# Mutating a nanobody against a DUF6795 protein

The target was a DUF6795 domain-containing protein from Pseudoalteromonas: MFGIFKKHTVQLSPEVYGQVQHNGDALAHMTIHRDISYGDVYSDSVTTDEKGRFHFEEKNIESSKPGNMFDNEGIAQAIYVIVDDKKYTLWGTLIGQVEGNDIVAAKLKDLHCDIGREEKIYDFEFKDVPGRYQTIYGVCNLD

The starting binder was a nanobody of 113 residues: QVQLQESGGGLVQAGGSLRLSCAASGNIRYLAYMGWYRQAPGKEREFVAAISSDGNRNYADSVKGRFTISRDNAKNTVYLQMNSLKPEDTAVYYCASLFHDYWGQGTQVTVSS

Computed backbone of the complex, before any changes:
Amino acid sequence: MFGIFKKHTVQLSPEVYGQVQHNGDALAHMTIHRDISYGDVYSDSVTTDEKGRFHFEEKNIESSKPGNMFDNEGIAQAIYVIVDDKKYTLWGTLIGQVEGNDIVAAKLKDLHCDIGREEKIYDFEFKDVPGRYQTIYGVCNLD
Amino acid sequence: QVQLQESGGGLVQAGGSLRLSCAASGNIRYLAYMGWYRQAPGKEREFVAAISSDGNRNYADSVKGRFTISRDNAKNTVYLQMNSLKPEDTAVYYCASLFHDYWGQGTQVTVSS
């Protein structure tokens, strides 16, 4: 079982910058949640400013999972807000442990979301793996 | 407009196996990410496993190696194969659309010692 105890740095989420509105009005001073599942659940939260802007730092962990030849588990990521006891998903996805999708990472640097929008599903092809797509769900405009 | 119906729960002895099914109907655009959660009496609902339409899988550490999630896209059905069951796996198991907040009614799994 070589490698089963070796630790690796696993990026659970890149840095995220976003802005969230409700029907065009800033969703100010609201808690935005980020939940990441990779064996355990890793959660943090931030508060939006007066213009509805939010920022999450990059999240990394030390894990032996990537070095285990029997481990092909993906990483589930969700960013959401709860307003009047209703959950609105800004960003939801499940990805493999391959190198990150550069197009998706670029989208995460400038999210524009509106919880009054229709929920949409976007597919982004992996640059180095033709025919493989990362599917993103939420109320952010990713066009 | 998504409806989720679980089946396959029941009583099983420790070390046994069960296979749960979740039949989904309605707007297929909300079925890209499907999964299982469970809730034991007096505890919060917890994540068990998830699967995407292209087959990426995610498991809670407590079930990894014992549970296998799979799906049949032609039938819009998600399965949870549960092996090596333990009394602590006793819970109501819920099928869910992970990012759309659609839930089934739940199916009881009881593992006796």
């Amino acid at each position: 079982m070589f490698g089963i105890f070796k630790k690796h740095t696993v990026q659970l989420s890149p840095e995220v910058y976003g802005q969230v509105q409700h029907n065009g009005d800033a969703l100010a001073h609201m808690t935005i949640h980020r939940d990441i599942s990779y064996g355990d659940v890793y959660s943090d939260s931030v508060t939006t400013d007066e213009k509805g802007r939010f920022h999450f730092e990059e999240k990394n962990i030390e894990s032996s999972k990537p070095g285990n030849m029997f481990d092909n588990e993906g990483i589930a990521q969700a960013i959401y807000v709860i307003v009047d006891d209703k959950k609105y998903t800004l960003w939801g996805t499940l990805i493999g442990q391959v190198e990150g999708n550069d197009i998706v990472a670029a989208k995460l640097k400038d999210l524009h979301c509106d919880i009054g929008r229709e929920e949409k599903i976007y597919d982004f092809e992996f640059k180095d793996v033709p025919g493989r797509y990362q599917t993103i769900y939420g109320v952010c405009n990713l066009d | 407009q998504v409806q989720l119906q679980e089946s396959g729960g029941g009583l099983v002895q420790a070390g046994g196996s069960l296979r749960l099914s979740c039949a989904a109907s309605g707007n297929i655009r909300y079925l890209a990410y499907m999964g299982w959660y469970r809730q034991a009496p007096g505890k919060e609902r917890e994540f068990v496993a998830a699967i995407s339409s292209d087959g990426n899988r995610n498991y809670a550490d407590s079930v990894k190696g014992r549970f296998t999630i799979s799906r049949d896209n032609a039938k819009n059905t998600v399965y949870l194969q549960m092996n090596s069951l333990k009394p602590e796996d006793t819970a109501v198991y819920y099928c869910a659309s992970l990012f759309h907040d659609y839930w089934g009614q739940g199916t009881q799994v009881t593992v006796s010692s």

Numbering is sequential along each chain and follows no antibody scheme. Every structure and effect on binding described here is a computed prediction, and none was measured.

The site lay across several target strands and neighbouring loops. Binder Y33, in CDR1, rested on target T93, L94 and T135, while F99, in CDR3, lay against target A78, G92, T93 and Y137. CDR2 hydrogen bonded to target S37, E73 and G74, and binder framework residues D61 and K64 formed salt bridges with the target's loops.

Each design was made from, and compared with, the best so far, called the parent sequence.

## Y59W and F99H

The design carrying Y59W in CDR2 and F99H in CDR3 was predicted to be a worse binder. The backbone of binder Y59 had hydrogen bonded to target E73, and F99 had covered the patch around target A78 and Y137. The variant could not be placed reliably. Histidine may have been too polar for that patch, although the bulky tryptophan could also have contributed. The parent sequence stayed.

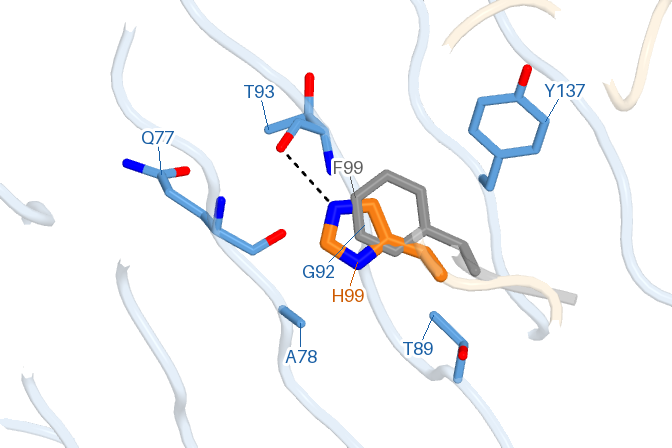
F99H is shown near target A78, T89, G92, T93 and Y137, with the old side chain gray, the new one orange and target residues blue. The close-ups each come from a single predicted structure, whose polar contacts are dashed; the text counts only contacts that most of the models share.

## Y33F and H100S

Y33F with H100S likely favored complex formation, by a large predicted margin. Without the hydroxyl, binder F33 lost the hydrogen bonds to target T93 and T135, but the ring kept its packing and also reached Y137. In CDR3, S100 still touched target Y137 but gave up the bond to E119, which binder Y30 now engaged. Binder R29 also gained contact with target E118. Trimming the side chains may have let CDR1 settle more closely. Both mutations were carried forward.

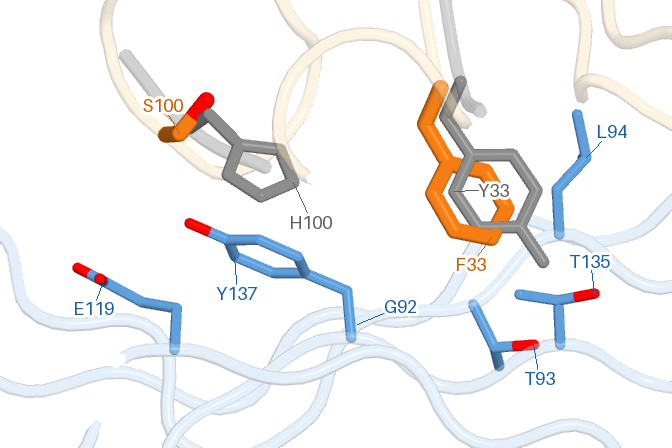
Y33F and H100S are shown with target T93, L94, E119, T135 and Y137.

## F33Y and F99L

Consider F33Y with F99L, which was predicted to worsen binding greatly. The binder's phenylalanines had both packed against target T93 and Y137, and no dependable arrangement emerged without them. Y33 had been accommodated in the starting complex, so losing the flat ring at 99 plausibly contributed. Neither mutation was kept.

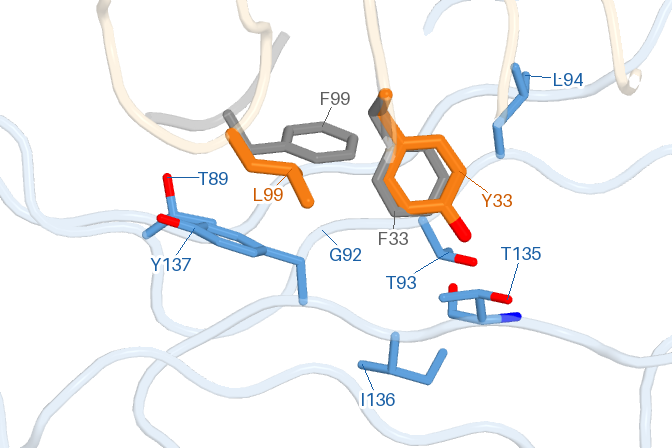
F99L and F33Y are laid onto the parent's pose beside target T89, T93, L94, T135 and Y137.

## I28M and I51M

The variant with I28M in CDR1 and I51M in CDR2 showed roughly unchanged predicted affinity. Binder I28 had only grazed target I121, and M28 made no lasting contact. Position 51 brushed target L94 with either side chain. These hydrophobic exchanges were probably too peripheral to matter, and the parent sequence stayed.

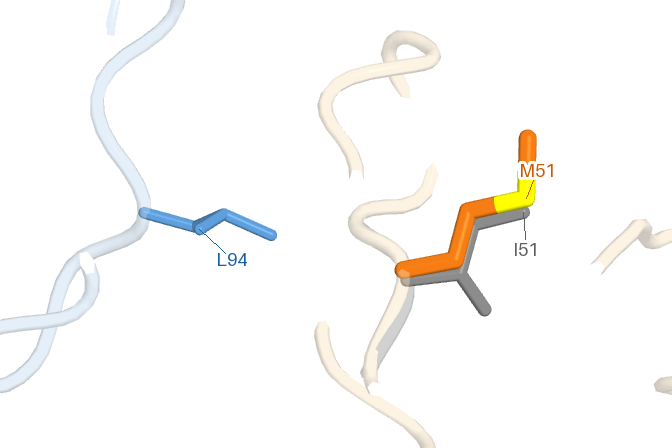
I51M is shown beside target L94.

## R29S and D54N

Pairing R29S in CDR1 with D54N in CDR2 was probably a neutral change, as modelled. Binder R29 had formed a salt bridge with target E118, bonded to the E119 backbone and leaned on I121, whereas serine only skimmed I121 and Y137. Binder N54 gained a hydrogen bond to target T135, which might have offset that loss. The pair was not adopted.

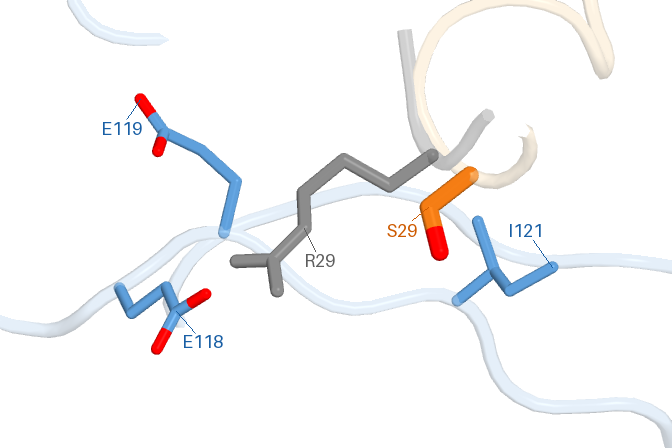
R29S is shown with target E118, E119 and I121.

## R29S and R57T

R29S with R57T, in CDR2, was predicted to leave complex formation about the same. The salt bridge to target E118 disappeared again, now without an evident replacement, suggesting that it was worth little. Binder T57 kept the backbone hydrogen bond to target G74, an interaction that does not involve the side chain. The parent sequence was retained.

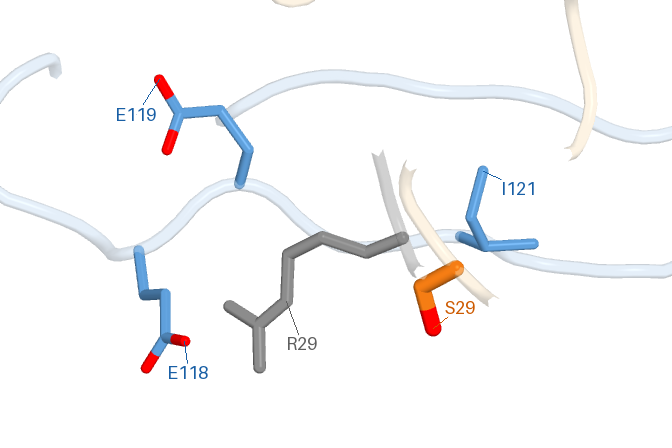
R29S is drawn beside target E118, E119 and I121.

## R57I and N58V

Consider R57I with N58V, a CDR2 pair that improved predicted binding. Binder N58 had hydrogen bonded to target S37 and G74, while valine packed against G74, I75 and A76. Polar groups must shed water to bond at an interface, so a snug nonpolar contact may have been the better bargain. Binder I57 made only glancing contact with target G74, but binder D54 and N56 gained hydrogen bonds to target T135 and R132, respectively. Both mutations entered the parent sequence, their separate effects unknown.

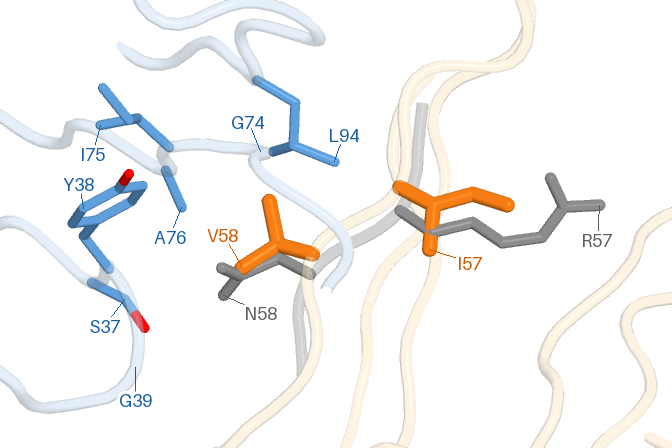
N58V and R57I are shown with target S37, G74, I75, A76 and L94.

## Y30N and F99W

The variant with Y30N and F99W showed a predicted loss of affinity. Binder N30 hydrogen bonded to target Y137 but lost the tyrosine's packing there and its contacts with E119. Binder W99 kept most of the phenylalanine's contacts, except that with target T93. Either the smaller CDR1 residue or the larger CDR3 ring could have loosened the fit, and both were discarded.

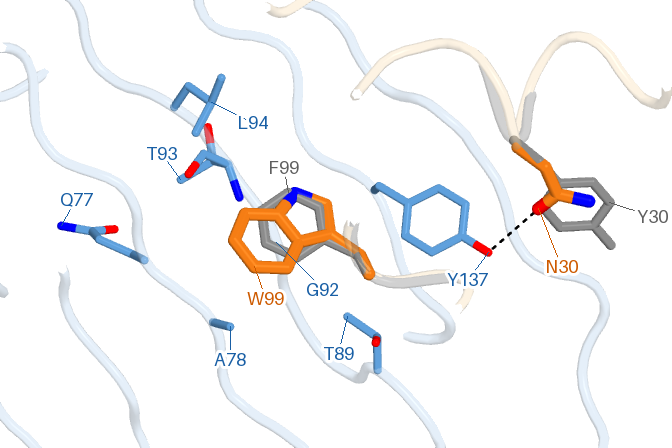
F99W and Y30N are shown with target A78, T89, G92, T93 and Y137.

## Y59I and S100F

The design combining Y59I and S100F was expected to be a worse binder. Binder position 59 remained at the fringe, near target G39. F100 added packing against target E119, but binder Y30 lost its own packing against E119 and Y137. The new ring may have competed with Y30 for the same surface. The parent sequence stayed.

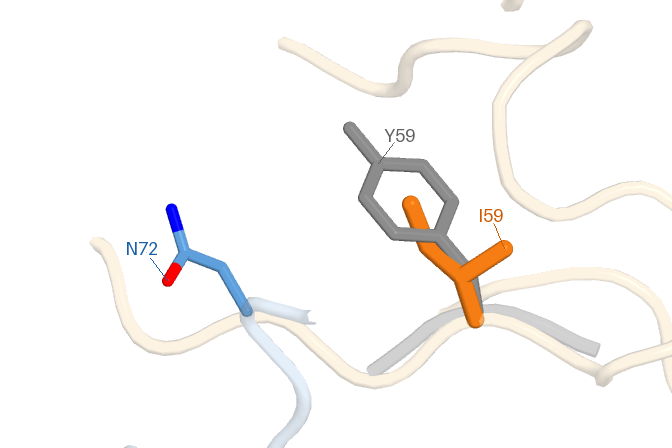
Y59I is shown near target N72.

## D54S and S100M

D54S with S100M likely disfavored complex formation, according to the prediction. Binder S54 removed a negative charge near target D123, kept the bond to T135 and added one to the Y133 backbone, all seemingly helpful. M100 still touched target Y137, but binder Y30 no longer packed there, and binder N56 lost its bond to target R132. These indirect losses may have outweighed the gains. Neither mutation was kept.

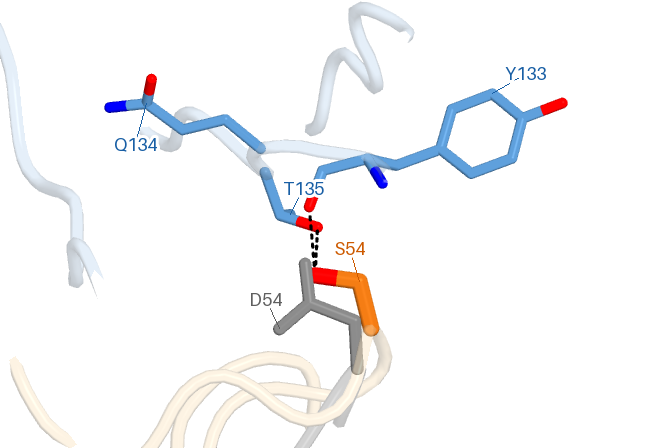
D54S is shown with target Y133, Q134 and T135.

## F99T and S100I

Consider F99T with S100I, which sharply worsened predicted binding. Binder F99 had spanned the surface from target A78 to Y137, with S100 alongside, and the variant yielded no trustworthy complex. Threonine probably could not cover the same area, and adjacent beta-branched residues may also have strained CDR3. The pair was dropped.

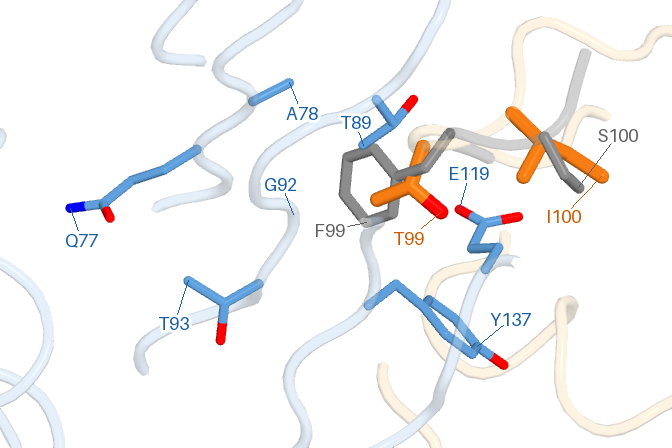
F99T and S100I are shown with target A78, T89, T93, E119 and Y137.

## D54V and V58S

The variant with D54V and V58S lost predicted affinity. Binder V54 could not keep the hydrogen bond to target T135. Binder S58 bonded to the backbone of target G74 but gave up the packing across G74, I75 and A76. This again suggested a preference for a nonpolar residue at 58, although the mutation at 54 could share the blame. The parent sequence stayed.

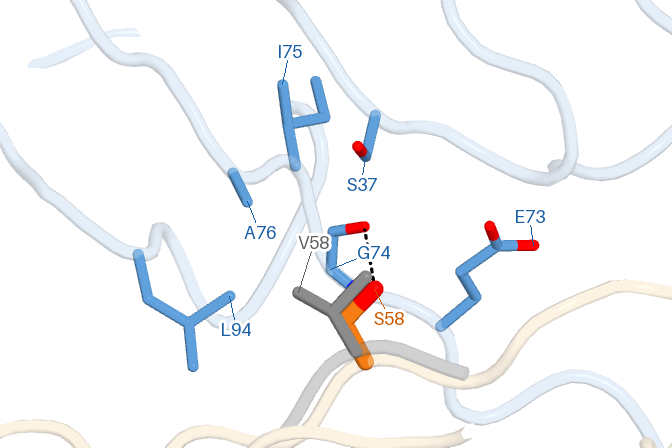
V58S is shown with target S37, G74, I75 and A76.

## N56Y and D101Q

Combining N56Y in CDR2 with D101Q in CDR3 was computed to be about neutral. Binder Y56 exchanged the asparagine's hydrogen bonds to the backbone of target L94 and G96 for broader packing and a bond to target E99. Binder Q101 settled against target K87, which the aspartate had scarcely reached. Gains and losses may have cancelled, and neither mutation was retained.

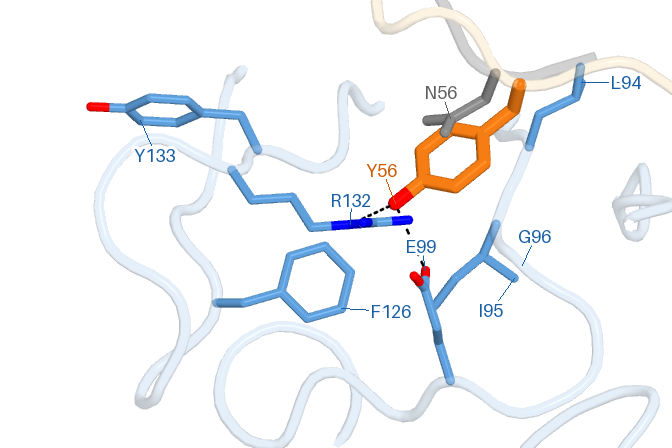
N56Y is shown with target L94, I95, G96, E99 and R132.

## S53R and N56I

S53R with N56I, both in CDR2, was predicted to favor complex formation. Binder S53 had lacked a stable partner, whereas arginine formed a salt bridge with target D123, perhaps also easing the repulsion between D123 and binder D54. I56 gave up the asparagine's hydrogen bonds and lay against the hydrophobic target residues L94 and I95. Charge pairing, nonpolar packing or both could explain the gain. This design became the parent sequence.

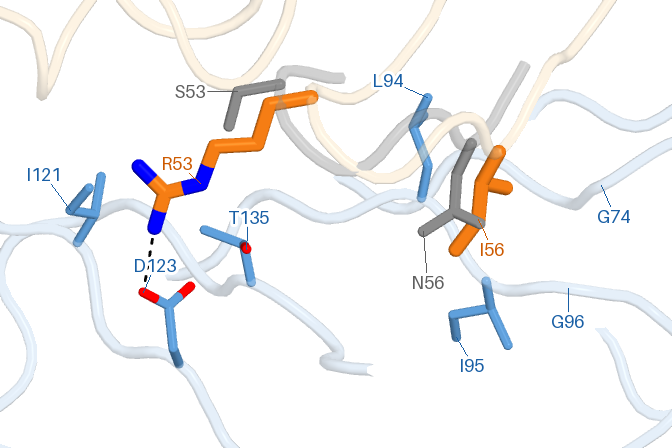
N56I and S53R are shown with target L94, I95, G96 and D123.

## A50I and I57D

Consider A50I with I57D, a CDR2 pair that worsened modelled binding. Binder I50 made fuller contact with target L94 than alanine had. D57 kept the backbone bond to target G74, which I57 had by then regained. Farther away, binder D61 lost its backbone bond to target G39, and binder K64 approached the similarly charged target K65. The local contacts did not explain the result, though these framework shifts might. Both mutations were discarded.

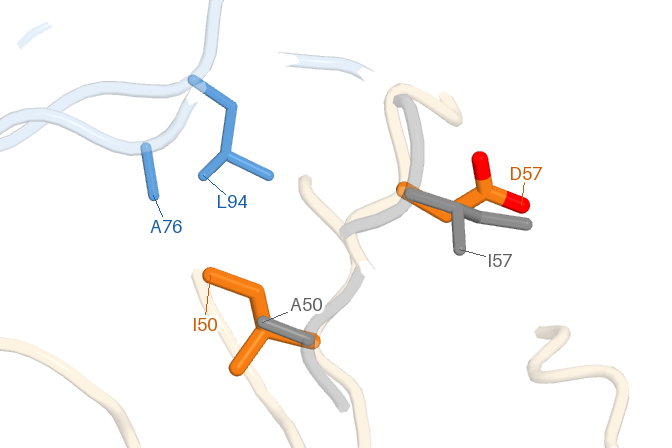
I57D and A50I are shown with target A76 and L94.

## F33R and F99P

The variant with F33R and F99P showed a large predicted loss of affinity. Both binder rings that had met target T93 and Y137 were gone, and no reliable complex was found. Arginine would bring charge to the surface around target L94, while proline lacks both an aromatic ring and a backbone NH. Either could have been disruptive, and the parent sequence stayed.

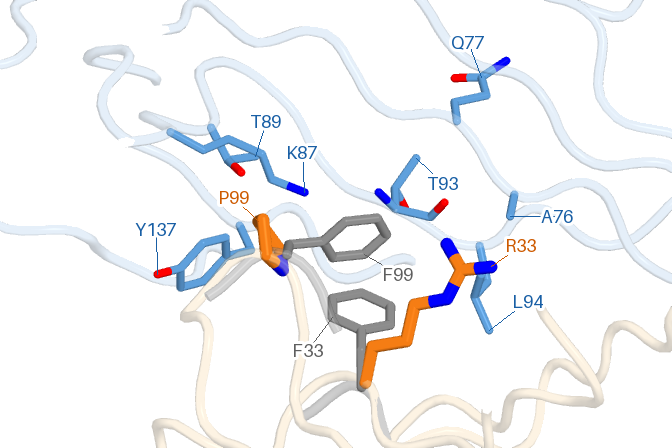
F99P and F33R are laid onto the parent's pose beside target T89, T93, L94 and Y137.

## The resulting design

The best design carried Y33F, S53R, N56I, R57I, N58V and H100S. It was predicted to bind far better than the starting nanobody, with a confidently modelled interface.

Its sequence was: QVQLQESGGGLVQAGGSLRLSCAASGNIRYLAFMGWYRQAPGKEREFVAAISRDGIIVYADSVKGRFTISRDNAKNTVYLQMNSLKPEDTAVYYCASLFSDYWGQGTQVTVSS

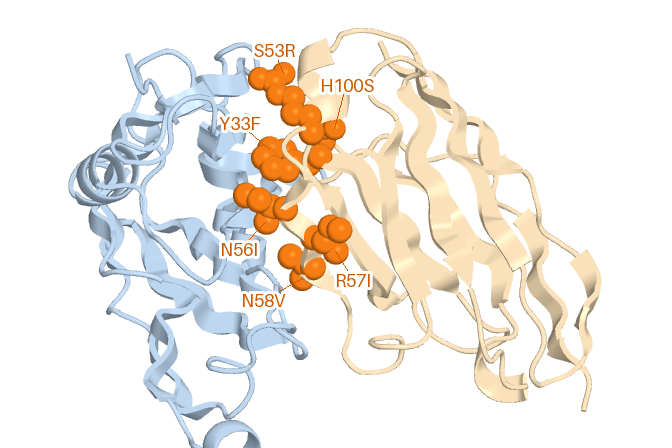
The whole final complex is shown with the target pale blue, the binder pale orange and side chains that differ from the start as orange spheres.

## What the predictions favored

Mutations always came in pairs, so preferences at single positions remain inferences. The predictions favored phenylalanines at binder positions 33 and 99, together covering the target strands around A78, T93, L94 and Y137. Beside them, a small serine at 100 appeared to leave room for binder Y30 to engage target E119 and Y137.

In CDR2, they favored valine at 58 against target G74, I75 and A76, and isoleucine at 56 against target L94 and I95, together with arginine at 53 opposite target D123. Binder position 57 acted mainly through its backbone, while 28, 29 and 51 tolerated the substitutions tried.

The choices to avoid, by these predictions, were replacing either phenylalanine, even with another aromatic residue, adding bulk at 100, and returning a polar side chain to 58.